# Tuning a nanobody against an HxlR-type helix-turn-helix protein

The starting design is a nanobody modelled against an HTH hxlR-type domain-containing protein from Bacteroidota, which it touches with its framework and all three CDR loops. Every structure and binding outcome here comes from computation, not measurement.

Target: MRHTYHDIECCAAKVALDQISGKWKPIIIFHLSAGPRRFSELWREIPRVSKKVMLEQLRQLEAATLVERTVHNGFPPEVTYHLSGKGQQLAPILQQLEQWALTHIEGVVQIS

Starting nanobody: EVQLVESGGGLVQAGGSLRLSCAASGSISSIYSMGWYRQAPGKQRVVVASITSLGIKFYSNSVKGRFTISRDNAKNTVYLQMNSLKPEDTAVYYCWLLSSSGQVYWGQGTQVTVSS

The predicted pose of the binder on its target:
Amino acid sequence: MRHTYHDIECCAAKVALDQISGKWKPIIIFHLSAGPRRFSELWREIPRVSKKVMLEQLRQLEAATLVERTVHNGFPPEVTYHLSGKGQQLAPILQQLEQWALTHIEGVVQIS
Amino acid sequence: EVQLVESGGGLVQAGGSLRLSCAASGSISSIYSMGWYRQAPGKQRVVVASITSLGIKFYSNSVKGRFTISRDNAKNTVYLQMNSLKPEDTAVYYCWLLSSSGQVYWGQGTQVTVSS
Repeated sequence: MRHTYHDIECCAAKVALDQISGKWKPIIIFHLSAGPRRFSELWREIPRVSKKVMLEQLRQLEAATLVERTVHNGFPPEVTYHLSGKGQQLAPILQQLEQWALTHIEGVVQIS
Repeated sequence: EVQLVESGGGLVQAGGSLRLSCAASGSISSIYSMGWYRQAPGKQRVVVASITSLGIKFYSNSVKGRFTISRDNAKNTVYLQMNSLKPEDTAVYYCWLLSSSGQVYWGQGTQVTVSS
């Protein structure tokens, strides 16, 4: 029985979960599901995350093509974060995971 | 270029209802989502509700159960039905639209005032 992994198949669900794993990524996606945000607005809504950590998390979500930055060309110019099309398709799946947890796991509270 | 026009605001007694509309015009190839923010005097703007191109709706906890967002695809219009209004709902309500190109457009806002 040596280092053969032939019986272990790559699970697409695990690949998807890896894209959003960690403490902050699901929370950021949930907040951005409600619409675009400036950084300061998003940061105010998630009070326990440091500014540095949130910037890092946003960069990782951008690299995964789940979040995008947009420069609004109005007056004054505005930079906002929002879900990409891919992120918008993922967000309802996360909502169902949240609903499952609210139903089946004691002590879970809904994030406002 | 896309323009958003809000309507339906006004003065209403507590417990009453209003229906806001936001019509999008101009060159709109496709829409990711539309929604509403509000800003009360002296406060920062906050999310109210949104609806995606897939029809998925999101509500802030302060309006959940009282407000309903909907859209009319043929008219590129989003609606916000506001029931059981409270003085705390008094604000300027802004419509927004996120296009598939990643552009965010904002309306000019419509005043909602709820008297006690």

Numbering runs sequentially along each chain, without an antibody scheme. CDR1 sits against target S84, G85 and Q88, while CDR2 spans target S33, A34, P92 and Q95. CDR3 covers target G35, P36 and H82, and framework R45 forms salt bridges with target E41 and E78.

Each design mutates the best nanobody so far, called the template.

## S50R/V104A

Problem: Binder S50 rests on target A34 and hydrogen-bonds to the backbone of target S33, while V104 touches target P36. What do arginine and alanine do here?

Solution: They bring a predicted loss, with no reliable pose. Arginine may crowd the target backbone, or alanine may cover the proline poorly.

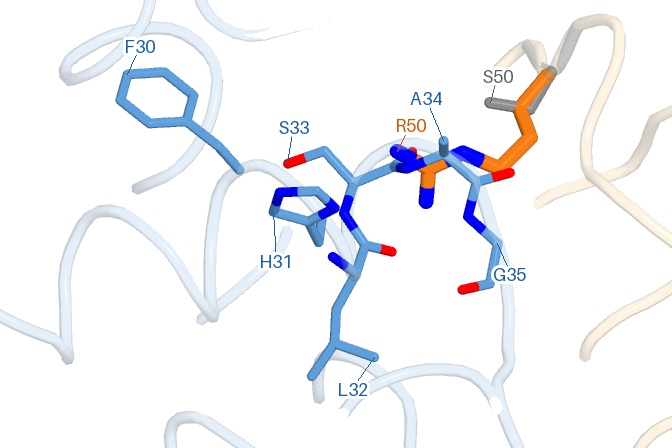
S50R overlaid on the template pose near target S33 and A34, with the old side chain gray, the new one orange and the target blue. In every panel, a dashed line is a polar contact in that particular model; only those that persist from model to model count as bonds in the text.

## Y32Q/T52N

Problem: Binder Y32 lies across target S84, G85 and Q88, hydrogen-bonding to the G85 backbone. T52 grazes target Q88. How do two amides compare?

Solution: Predicted binding is about level, and the template stays. Q32 keeps only the Q88 contact, while N52 hydrogen-bonds to that glutamine, perhaps compensating.

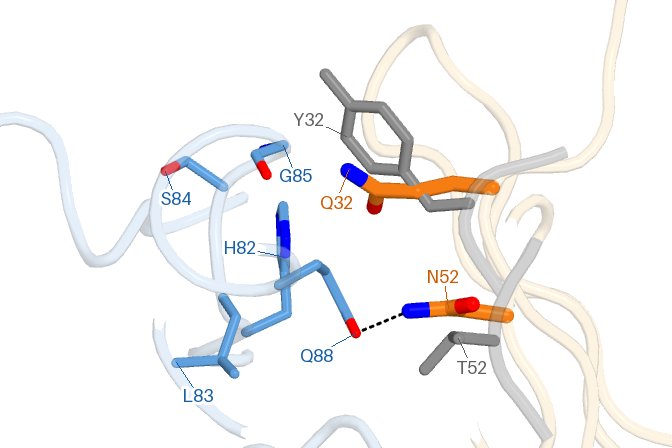
Y32Q/T52N beside target S84, G85 and Q88.

## Y32Q/S50V

Problem: Binder Y32 covers the patch around target G85, and S50 bonds to the backbone of target S33. What if they become glutamine and valine?

Solution: The modelled interaction gets weaker and the pose uncertain. Since Y32Q is tolerated alongside T52N, suspicion falls on valine, which lacks serine's hydroxyl.

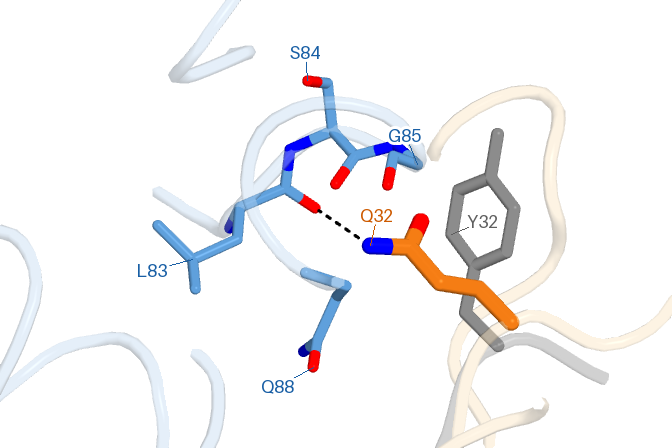
Y32Q beside target S84, G85 and Q88.

## T52N/I56F

Problem: In CDR2, T52 brushes target Q88 and I56 leans on target P92. Do asparagine and phenylalanine suit this helix?

Solution: The pair outperforms in silico and becomes the template. N52 still only brushes Q88, F56 stays on P92, and binder V104 gains target H72. Aromatic rings often stack well on proline, a plausible explanation, though neither mutation is tested alone.

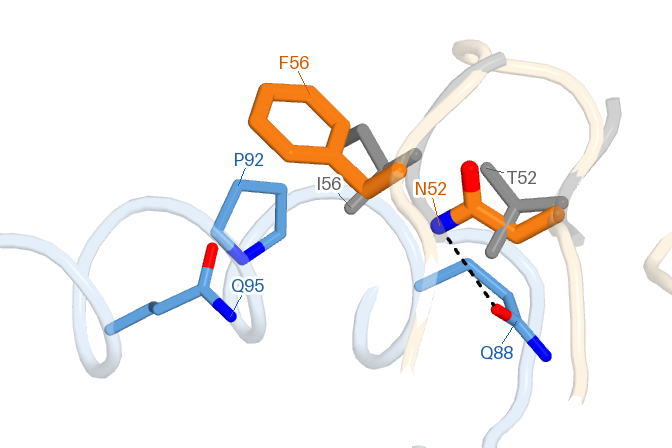
T52N/I56F beside target Q88, P92 and Q95.

## Y59F/L98V

Problem: Binder Y59 has no consistent partner, and CDR3's L98 meets target H82. Does trimming both matter?

Solution: The prediction hardly moves, so neither is kept. F59 remains unengaged, while V98 touches target P36 as well as H82. Added contacts need not add predicted affinity.

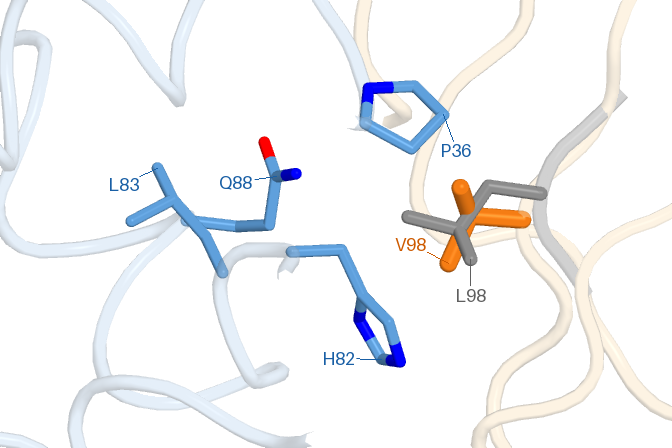
L98V beside target P36 and H82.

## S50R/Y59S

Problem: Binder S50 now bonds to the target backbone at S33 and A34, while Y59 makes no lasting contact. How do arginine and serine fare?

Solution: The predicted loss is large, and the nanobody cannot be placed confidently. Every design replacing S50 underperforms, suggesting that this spot needs a small hydrogen-bonding side chain.

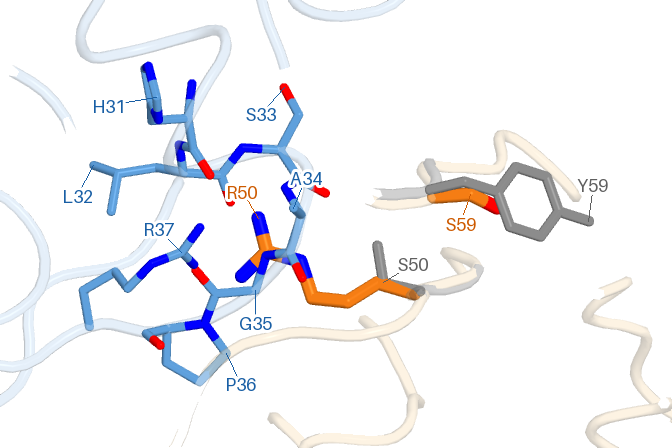
S50R/Y59S overlaid on the template pose near target S33, A34 and G35.

## Y32L/L54Y

Problem: Binder Y32 contacts target S84, G85 and Q88, and CDR2's L54 touches target Q89. What if tyrosine and leucine trade places?

Solution: This design is predicted to bind more tightly and takes over as the template. L32 retains G85 and Q88, while Y54 spans Q88 and Q89. Binder S33 gains a hydrogen bond to target Q88, and F56 reaches target S33 and A91, though F58 and V104 each give up contact. The swap may seat both loops better along the helix.

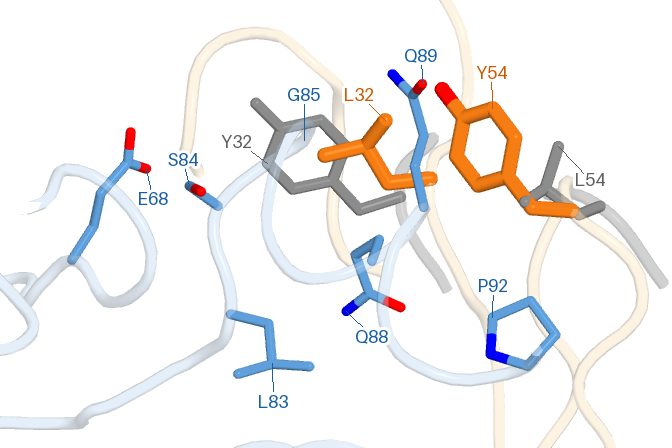
Y32L/L54Y beside target G85, Q88 and Q89.

## S33A/N52D

Problem: Binder S33 and N52 both hydrogen-bond to target Q88, with N52 also engaging its backbone. What follows from alanine and aspartate?

Solution: The modelled interaction gets much weaker, leaving no dependable pose. Neither new side chain normally donates a hydrogen bond, so the network around Q88 probably suffers.

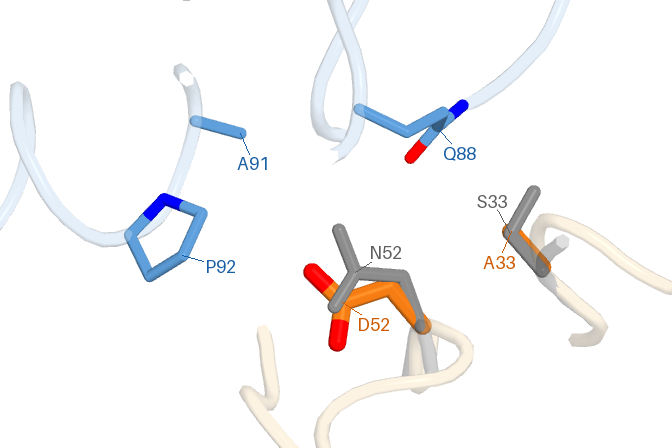
S33A/N52D overlaid on the template pose near target Q88, A91 and P92.

## N52S/G102Q

Problem: Binder N52 holds target Q88, while the backbone of CDR3's G102 hydrogen-bonds to target T70 and H82. What if the first shrinks and the second grows?

Solution: The design underperforms badly in silico. Q102 gains a hydrogen bond to target E68 but drops the backbone bond to H82, and S52 scarcely reaches Q88. The lost bonds may outweigh the new ones.

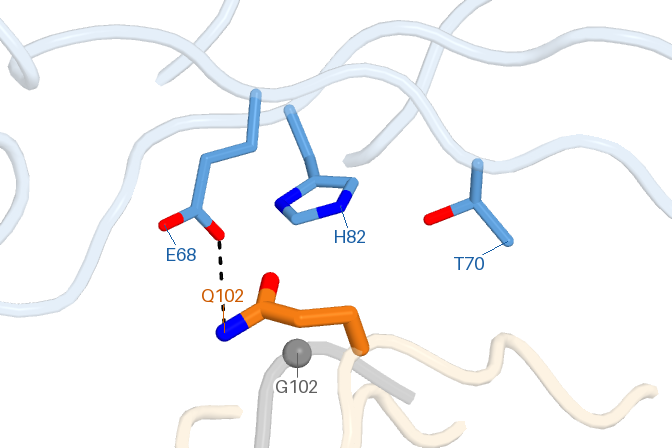
G102Q beside target E68, T70 and H82.

## F56L/G102S

Problem: Binder F56 nestles among target S33, A91, P92 and Q95, and G102 bridges target T70 and H82. How do leucine and serine compare?

Solution: Binding is predicted to weaken. L56 no longer reaches target S33, and S102 exchanges the H82 bond for one to target E68. Binder K57 also loses its backbone bond to target Q95. Either mutation could be responsible.

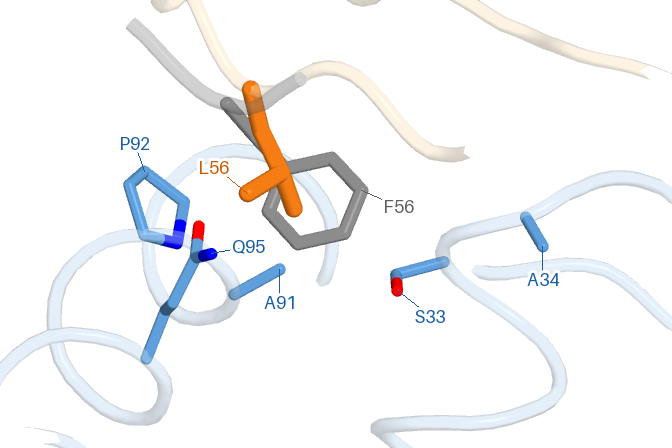
F56L beside target S33, A91, P92 and Q95.

## Y54N/F56S

Problem: Binder Y54 lies on target Q88 and Q89, and F56 fills the patch around target P92. What happens with small polar side chains?

Solution: A large predicted loss follows. N54 only skims the helix, and S56 keeps just P92. This surface seems to favor broad rings.

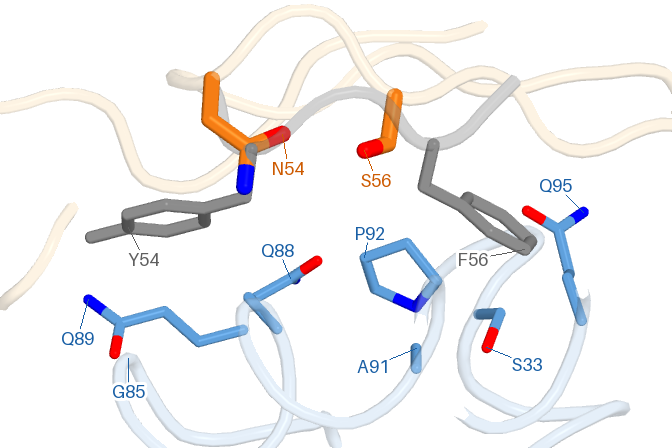
Y54N/F56S beside target Q88, Q89, P92 and Q95.

## N52D/G102P

Problem: Binder N52 bonds to target Q88, and G102 to target T70 and H82. Where do aspartate and proline lead?

Solution: The design is predicted to bind far more weakly, and its placement is unclear. Proline has no backbone NH and aspartate lacks asparagine's amide donor, so both sites may lose hydrogen bonds.

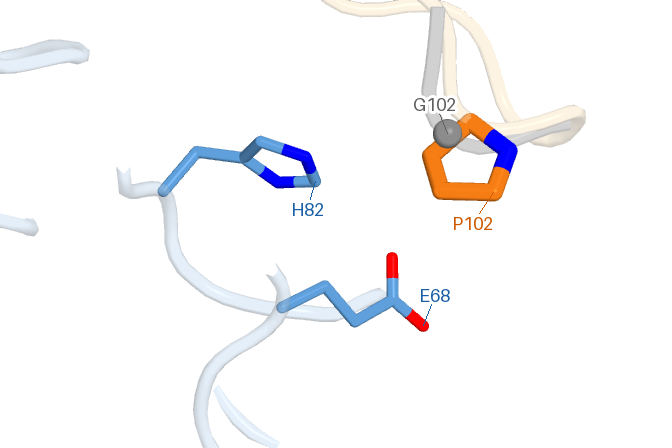
G102P overlaid on the template pose near target E68 and H82.

## W96N/L98M

Problem: In CDR3, W96 covers target G35 and P36, while L98 touches target H82 and Q88. Do asparagine and methionine fit?

Solution: The pair underperforms heavily in silico, without a trustworthy pose. Removing tryptophan's wide face from the glycine-proline loop is a likely cause, although methionine may contribute.

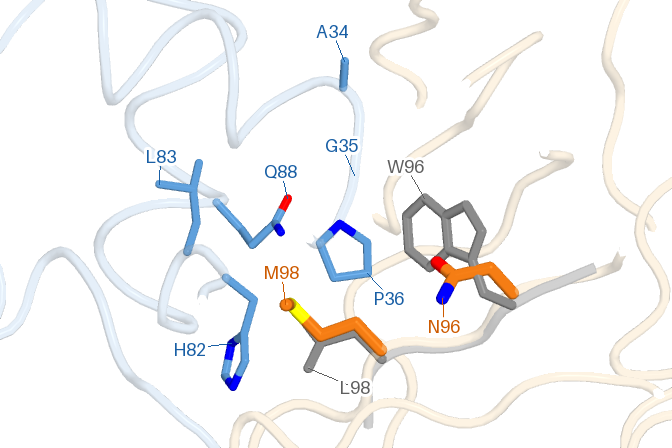
W96N/L98M overlaid on the template pose near target G35, P36 and H82.

## F56N/W96E

Problem: Binder F56 and W96 rest against target P92 and P36, respectively. What do an amide and an acid do there?

Solution: Predicted binding falls sharply, and no clear arrangement emerges. Polar groups are probably poor substitutes for rings against these nonpolar prolines.

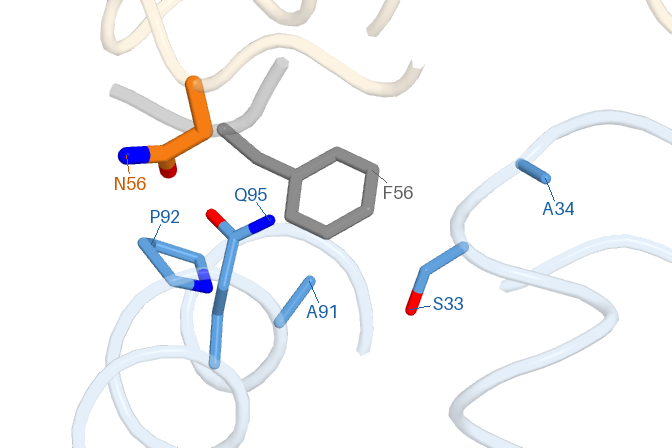
F56N overlaid on the template pose near target A91, P92 and Q95.

## L32F/Y54F

Problem: Binder L32 touches target G85 and Q88, and Y54 touches target Q88 and Q89. What if both become phenylalanine?

Solution: The modelled interaction gets weaker. The pose shifts, with F32 reaching target S33 and L83, and F54 moving to target A91, P92 and Q95. Binder S33 and Y37 lose their hydrogen bonds. Position 32 has held a ring before, so bulk alone is an incomplete explanation.

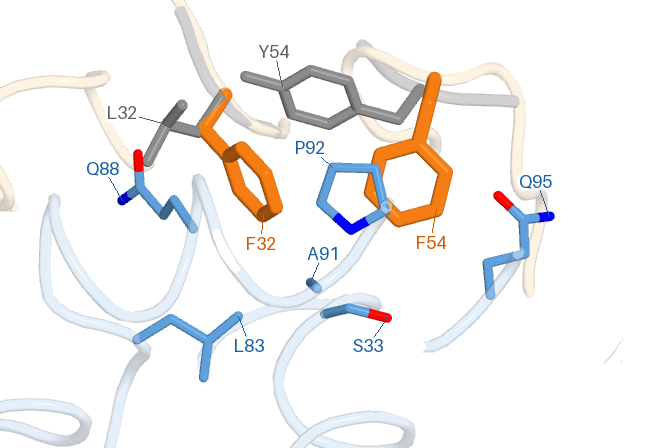
L32F/Y54F beside target S33, L83, Q88 and P92, with the template overlaid on the variant's pose.

## S33Q/L98I

Problem: Binder S33 hydrogen-bonds to target Q88, and L98 contacts target H82 and Q88. How do glutamine and isoleucine fare?

Solution: They deliver a predicted gain, and both are kept. Q33 retains the Q88 bond, lies against that residue and also bonds to the backbone of target S33. I98 sits on target P36 and H82, and W96 adds target A34, though Y37 loses its bond to target R37. Glutamine's reach and isoleucine's shape may both help.

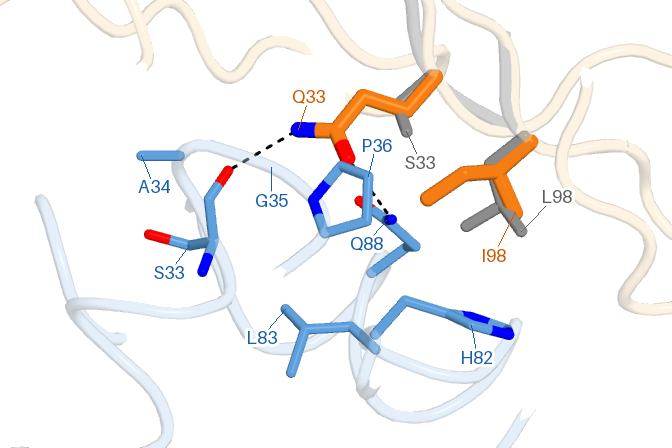
S33Q/L98I beside target S33, P36, H82 and Q88.

## The resulting nanobody

The best design carries Y32L/S33Q/T52N/L54Y/I56F/L98I. It is predicted to bind far more tightly than the start, with moderate confidence in the modelled interface.

Final nanobody: EVQLVESGGGLVQAGGSLRLSCAASGSISSILQMGWYRQAPGKQRVVVASINSYGFKFYSNSVKGRFTISRDNAKNTVYLQMNSLKPEDTAVYYCWLISSSGQVYWGQGTQVTVSS

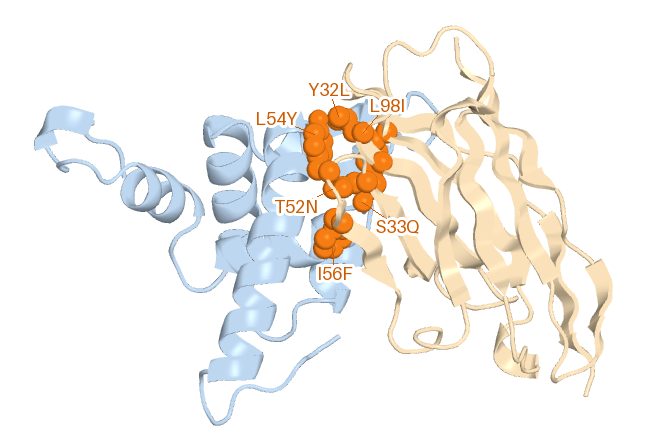
The whole complex, with the target pale blue, the binder pale orange and side chains that differ from the start as orange spheres.

## What this target wants from a binder

Because the mutations come in pairs, preferences at single positions are inferences. The predictions favor aromatic rings against the target's prolines, with binder F56 on P92 and binder W96 on P36. Around target Q88, they favor L32 and Y54 for packing, and the neutral amides Q33 and N52 for hydrogen bonds. Binder I98 suits the space between target P36 and H82.

They also favor staying small where backbones take part, with serine at binder position 50 and glycine at 102. The changes to avoid are those that accompany predicted losses: arginine or valine at 50, aspartate or serine at 52, any side chain tried at 102, phenylalanine at both 32 and 54, and smaller polar replacements for the rings at 54, 56 and 96.